The target is a DinB family protein from Bacillaceae, or possibly one domain of that protein. Its site combines a helical surface bearing histidines and hydrophobic side chains with neighboring loops.

Target sequence: MTAQNQLVSHFLSHRNVTIELAEKISREHYDYKPAETSMSAQELVKHIVYSFLMFANVINDGNGSAIQNKPKEEAETDLVKLAEACTEKTTNILSQLTEEQLNREIDLTASFGRKITGAALLQLAMEHEIHHKGNLFVYVREMGHTELPFYQQKS

Starting minibinder, 78 residues: MKKKKITFFELEIFFMFYFEAQRDGDEEITAKILKEILTSQYGSDNIDEVLEGINLSTLYELYGKSEVEEFLSAFANR

In silico complex, binder last:
Amino acid sequence: MTAQNQLVSHFLSHRNVTIELAEKISREHYDYKPAETSMSAQELVKHIVYSFLMFANVINDGNGSAIQNKPKEEAETDLVKLAEACTEKTTNILSQLTEEQLNREIDLTASFGRKITGAALLQLAMEHEIHHKGNLFVYVREMGHTELPFYQQKS
Amino acid sequence: MKKKKITFFELEIFFMFYFEAQRDGDEEITAKILKEILTSQYGSDNIDEVLEGINLSTLYELYGKSEVEEFLSAFANR
């Protein structure tokens, strides 16, 4: 298994759980917030999938321009189909990343005050999704779903 | 000149990079650079003005109030 295949497999092991949780969100609950300070359920799912795509673009490009030129929101209103479309875009990027792109230092000093390797930024992207996915479990449980998956798929 | 507004995602990146720098012992130099970015890109050396329109309560919920306040105070030269 190539490094790209292992990277994609690891990403999907978490993302597929995010999508499985999104599948439990009926349209009546898209605007549900567990607290007034929370994102809505659909905002949180969109935040997870758009944020990772932006991280993936930065890693691929070797600069921060993707954050300033954010992807247009998907026109799709079905949350699962939207998340799947974003996931396909992210997977296409990750599958093409080279070891050189992962090992190179990306100079984000002018935009975000630090230099960071592609691999370190990828780890931050994974941590960001895992953190938000942990919150998404609570949303889905509050909607009444008690049989929930493990936080990471095994295969 | 129109003030540029920071997005929630950009603020999350600033937050994550500040605490990554803290783990490396570089938080003071990183905060200085971030303050320069706020002034040059967002037209203000006042973090509260840059954050106008951001719901900070969402950031507190996701990342903890004390950690967010520590991050914000790194830009406050008072």

Helix 1 of the binder lay against the target's Phe55, Phe112 and histidines 47, 128 and 132. Helix 2 followed the target loop from Thr109 to Gly113, while helix 4 reached the target's Thr37, Ser38 and His131. Every structure below, and every gain, loss or tie, was computed rather than measured. Each variant was made from the best binder so far, called the baseline, and replaced it only by improving on it.

I13T+E20L+L34I was computed to be favorable. Binder Thr13 kept the old isoleucine's contacts with target Phe55 and Phe112 but not Ile67. Leu20 gave up a salt bridge to target Arg114 and only grazed that residue and Leu124, while Ile34 lost steady contact with target Phe112. Elsewhere, binder Gln41 gained a hydrogen bond to target Gln68. These mostly diminished contacts did not explain the gain, and no single replacement could be credited. All three entered the baseline.

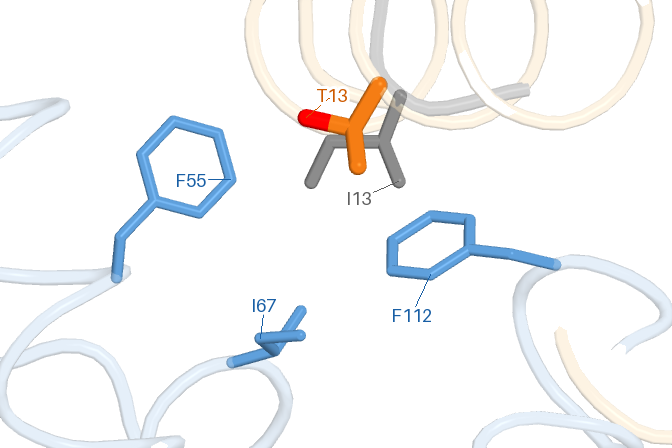
I13T is shown beside target Phe55, Ile67 and Phe112, with the old side chain gray, the new one orange and target residues blue. Each close-up shows one of several predicted models, with close polar atoms joined by dashes; the text counts only contacts that most of the models share.

E12I+Q41R+E61K was far less likely to bind, by the model, which could not place it reliably. Binder Glu12 had hydrogen-bonded to target His47, His128 and His132, something an isoleucine side chain cannot do. Gln41 had bonded to target Gln68, and Glu61 to Thr37 and Ser38. With several polar attachments disturbed together, the loss could not be apportioned.

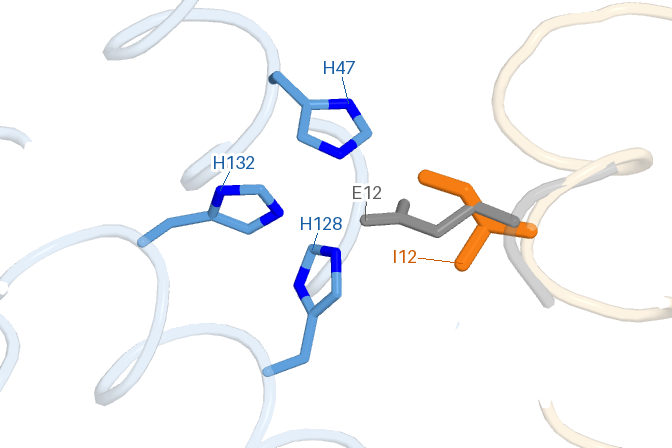
E12I is laid onto the earlier design's pose, near target His47, His128 and His132.

I37R+E61R underperformed severely in silico and had no dependable binding position. Binder Ile37 had rested against target Ala110, Ser111 and Phe112. A long, charged arginine may have suited that patch poorly, while the arginine at 61 reversed the charge facing target Thr37 and Ser38.

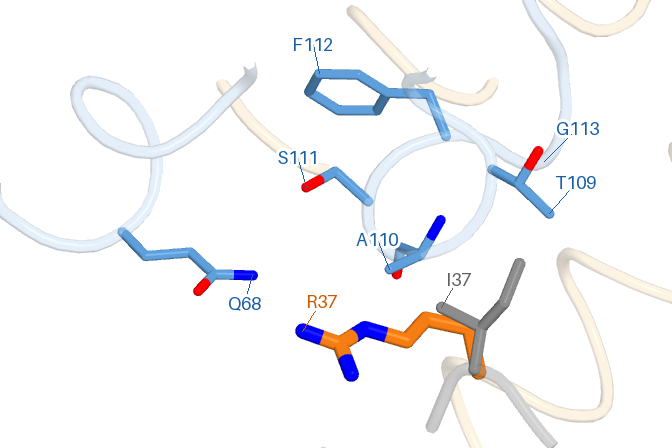
I37R is shown with target Gln68 and the stretch from Thr109 to Gly113.

With E10D+F17W, the modelled interaction became much weaker and its geometry uncertain. Binder Glu10 had touched target Ile67, and Phe17 had sat among target Leu108, Phe112, Arg114, Ile116, Leu121 and Leu124. Tryptophan may have been too bulky for this largely hydrophobic pocket, although shortening residue 10 could also have contributed.

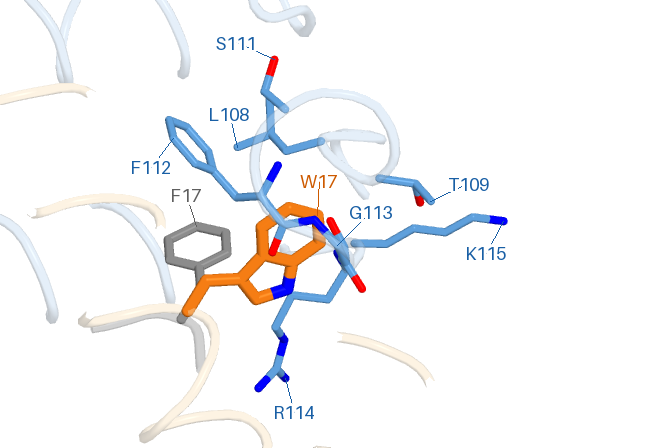
F17W is superimposed on the earlier design's pose, with target Leu108, Phe112 and Arg114 among its neighbors.

F17P+E61K was computed to be strongly unfavorable, and no convincing complex emerged. Proline removed the binder's ring from the pocket and, lacking a backbone amide hydrogen, could have distorted helix 1. Lysine also replaced the carboxylate that had bonded to target Thr37 and Ser38.

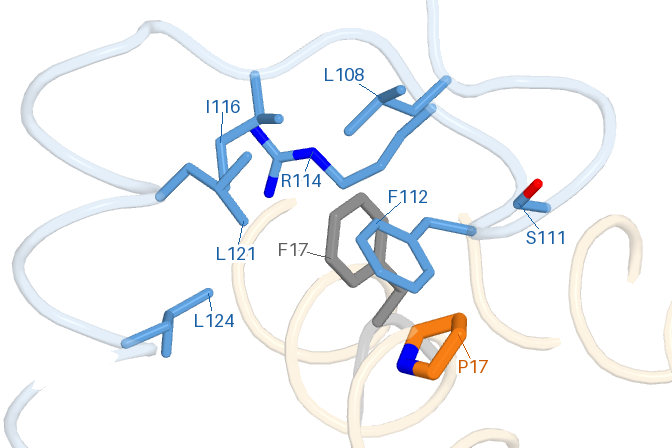
F17P is shown among target Leu108, Phe112, Arg114, Ile116, Leu121 and Leu124.

F8W+I37L fell far below the baseline in silico. Binder Trp8 touched target Met39 and His47, as phenylalanine had, and Leu37 retained Ala110 and Phe112 but lost Ser111. Elsewhere, binder Phe17 lost target Leu121, and the salt bridge to target Arg114 passed from Asp26 to Asp24. The new shapes may have shifted the binder, but such modest changes did not fully account for the drop.

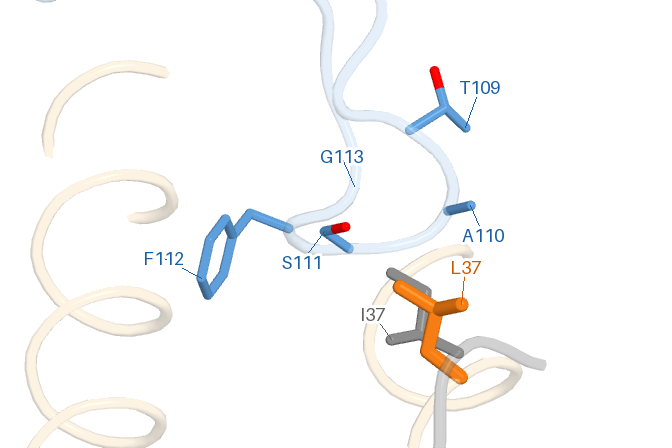
I37L is shown against target Ala110, Ser111 and Phe112.

E10I+F14M strengthened the modelled interaction. Binder Glu10 had touched target Ile67, whereas Ile10 packed against Phe112, offering the aromatic ring a nonpolar partner. Met14 only brushed target Ser111 and Phe112, where phenylalanine had packed on the latter. Binder Leu20 and Asp24 gained a backbone hydrogen bond and a salt bridge, respectively, to target Arg114, although Gln41 lost its bond to Gln68. Repacking around Phe112 plausibly helped, and the pair was carried forward together.

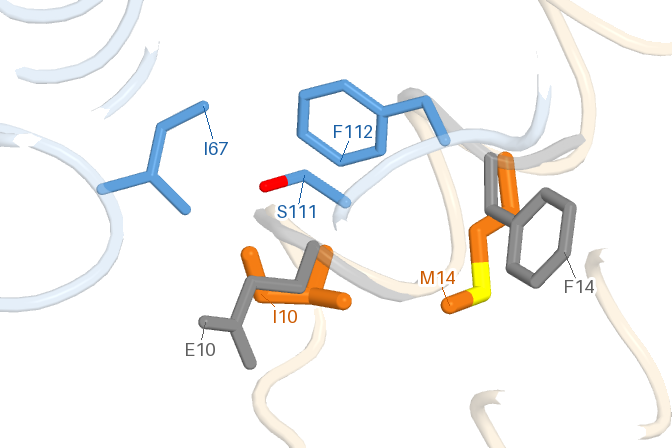
E10I+F14M is shown near target Ile67, Ser111 and Phe112.

F17L was less likely to bind, by the model. Binder Leu17 still reached target Phe112, Arg114 and Leu124, but no longer Leu108, Ile116 or Leu121. This isolated replacement suggested that hydrophobicity was insufficient: the pocket apparently needed the size and shape of a phenyl ring.

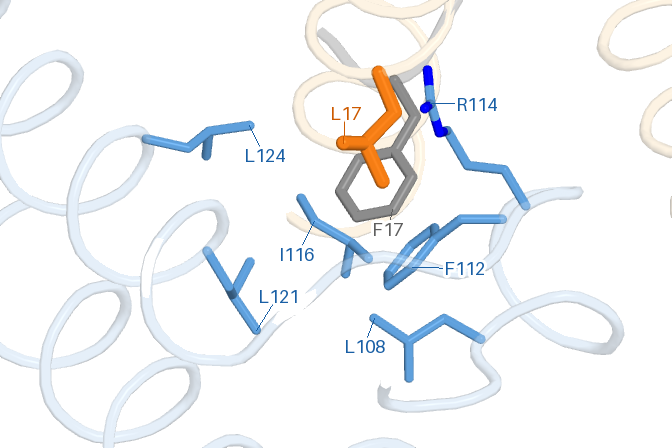
F17L is shown with target Leu108, Phe112, Arg114, Ile116, Leu121 and Leu124.

For I37S+Q41F+Y63N, the computed effect was very unfavorable, leaving the binder's placement unresolved. Serine offered little of binder Ile37's nonpolar surface to the target loop, and phenylalanine could not reproduce Gln41's hydrogen bond to the backbone of target Ala110. Asparagine removed the ring that had packed on target His131. Any of these could have mattered.

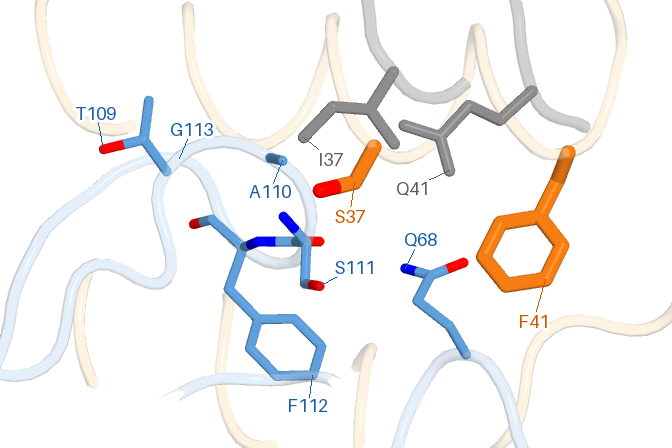
I37S+Q41F is laid onto the earlier design's pose, beside target Gln68 and Thr109 through Gly113.

I34V performed about as well as the baseline in silico and was not retained. Both side chains made only glancing contact with target Phe112 and Gly113, so trimming one carbon probably cost the interface little.

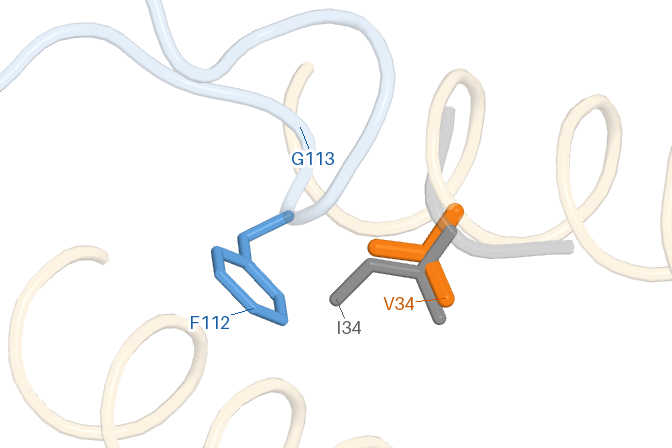
I34V is shown next to target Phe112 and Gly113.

I33N was more likely to bind, by the model. Binder Asn33 preserved isoleucine's packing on target Thr109 and Gly113 and added a hydrogen bond to the Gly113 backbone. Loops often leave backbone groups available, and an amide side chain can pair with them as a hydrocarbon cannot. That bond probably helped, perhaps alongside new packing of binder Thr30 on target Arg114. Asn33 joined the baseline.

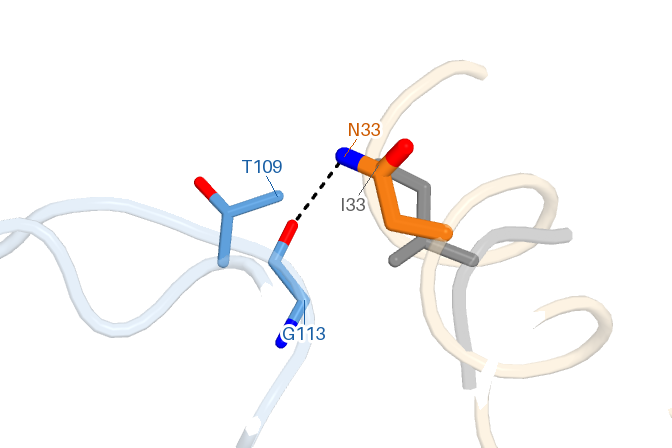
I33N is shown beside target Thr109 and Gly113.

I10M made the modelled interaction much weaker. Binder Met10 kept target Phe112 and also reached Ile67, yet along helix 2, Thr30 lost target Gly113 and Arg114, and Asn33 lost Thr109. The longer, more flexible side chain may have shifted the binder against the loop. An added local contact was thus a poor guide to the whole interface.

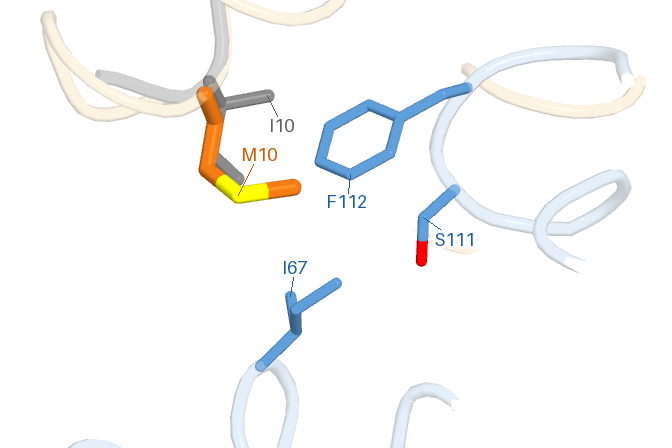
I10M is shown with target Ile67, Ser111 and Phe112.

I34A+L62V underperformed by a wide margin in silico. Binder Ala34 lost isoleucine's slight contact with the target loop, while Val62 kept leucine's backbone hydrogen bond to target His131 and its packing on His132. Elsewhere, binder Phe8 lost target Met39, and Thr30 lost Gly113 and Arg114. The smaller side chains may have supported the binder's helices less well, though the direct contacts left the cause unclear.

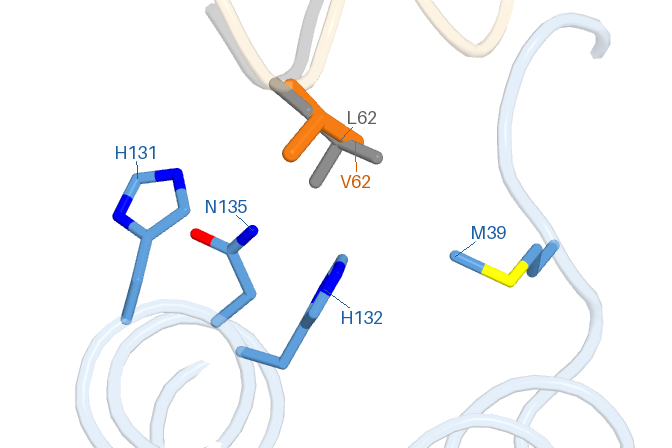
L62V is shown near target Met39, His131, His132 and Asn135.

F17Y+D26E+E61K was computed to be highly unfavorable and yielded no trustworthy arrangement. Tyrosine added a hydroxyl to the ring that had occupied the target's hydrophobic pocket, and glutamate lengthened the binder's Asp26, a salt-bridge partner of target Arg114. Because Glu61 was also lost, the result could not establish that the pocket rejected tyrosine.

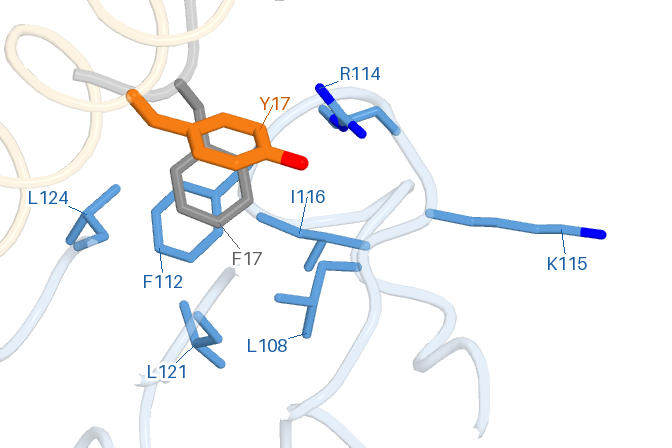
F17Y is shown among target Leu108, Phe112, Arg114, Ile116, Leu121 and Leu124.

The model rated F8R+M14F+E61D much less likely to bind and could not settle its position. Arginine put a charge where binder Phe8 had packed on target Met39 and His47, and residue 14, which had grazed target Ser111 and Phe112, reverted to phenylalanine. Aspartate kept Glu61's charge but may have been too short for its hydrogen bonds. These effects could not be separated.

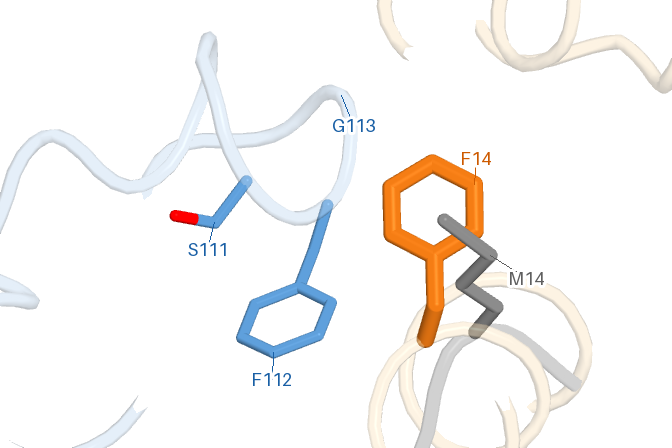
M14F is shown beside target Ser111, Phe112 and Gly113.

Y63K sharply weakened the modelled interaction, leaving no reliable complex. Binder Tyr63 had packed on target His131, and a flexible, charged lysine lacks its flat aromatic face. This single replacement suggested that the ring mattered greatly, whether through that contact or by supporting the binder's fold.

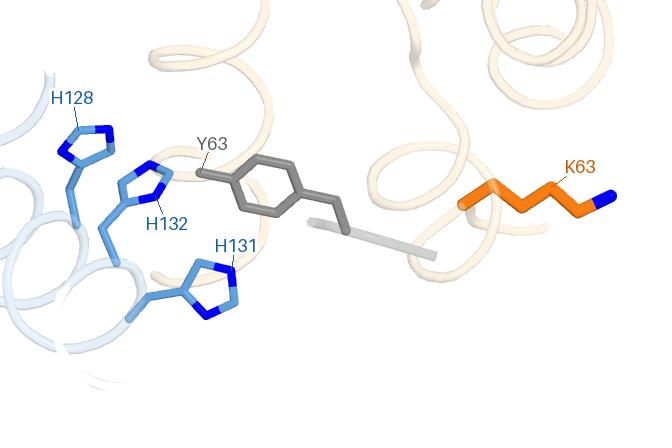
Y63K is superimposed on the earlier design's pose, near target His128, His131 and His132.

I37V was computed to be roughly neutral, so isoleucine stayed. Binder Val37 kept target Ala110 and Ser111 while losing Phe112, a contact that seemed dispensable. Valine shares isoleucine's branching at the beta carbon, which the leucine, serine and arginine tried earlier lack, though those all came with other replacements.

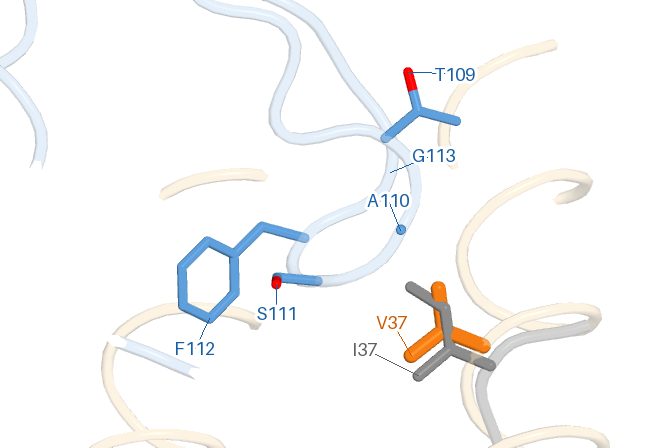
I37V is shown against target Thr109 through Gly113.

D24K+L62Q underperformed in silico. Binder Lys24 replaced a salt bridge to target Arg114 with a faint contact between like charges. Gln62 kept leucine's contacts and added hydrogen bonds to target His131, His132 and Asn135. Whatever those bonds contributed apparently failed to offset the charge reversal or the lost packing of binder Phe8 on target Met39 and Thr30 on Arg114.

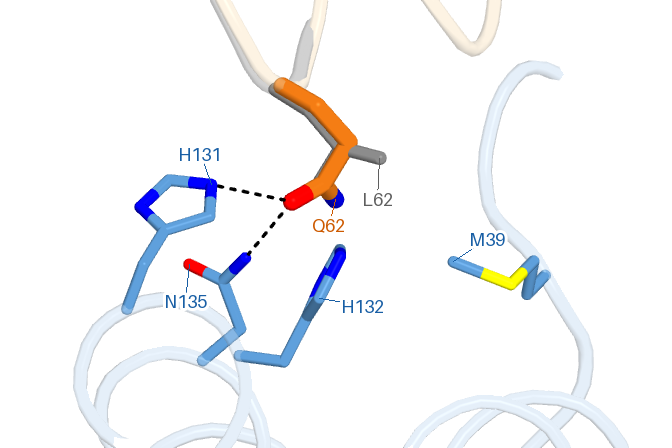
L62Q is shown with target Met39, His131, His132 and Asn135.

F8L+S57E+E61Q was far less likely to bind, by the model, and its orientation was uncertain. Leucine removed the binder's ring from target Met39 and His47, while glutamate put bulk and charge where Ser57 had touched target Thr37. Glutamine kept Glu61's length but not its charge. Every variant that altered Glu61 fared much worse, although none changed it alone.

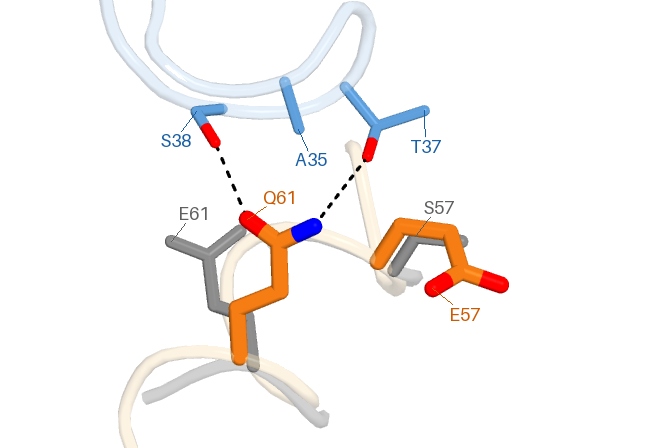
S57E+E61Q is shown near target Ala35, Thr37 and Ser38.

The best design overall carried E10I+I13T+F14M+E20L+I33N+L34I. It far outperformed the starting binder in silico, and its interface was predicted with confidence.

Final sequence: MKKKKITFFILETMFMFYFLAQRDGDEEITAKNIKEILTSQYGSDNIDEVLEGINLSTLYELYGKSEVEEFLSAFANR

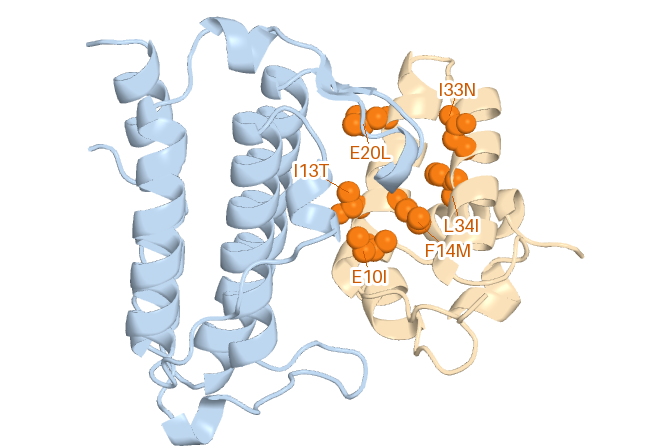
The final complex is shown with the target pale blue, the binder pale orange and the side chains that differ from the start as orange spheres.

For this target, the predictions favored a binder with phenylalanine at 17 to fill the hydrophobic pocket, isoleucine at 10 against target Phe112, asparagine at 33 to bond with the target's Gly113 backbone, and tyrosine at 63 against target His131. Single replacements supported each of these choices. Binder positions 34 and 37 accepted either isoleucine or valine.

Less directly, the predictions favored keeping the binder's Phe8 and Phe9 against the target's nonpolar surface, Glu12 among its histidines, Glu61 at its Thr37 and Ser38, and acidic residues at 24 and 26 near its Arg114. They argued against leucine at binder position 17, methionine at 10, lysine at 63, and combinations that put positive charge in place of those acidic side chains. Extra contacts at one position were no advantage when packing elsewhere was lost.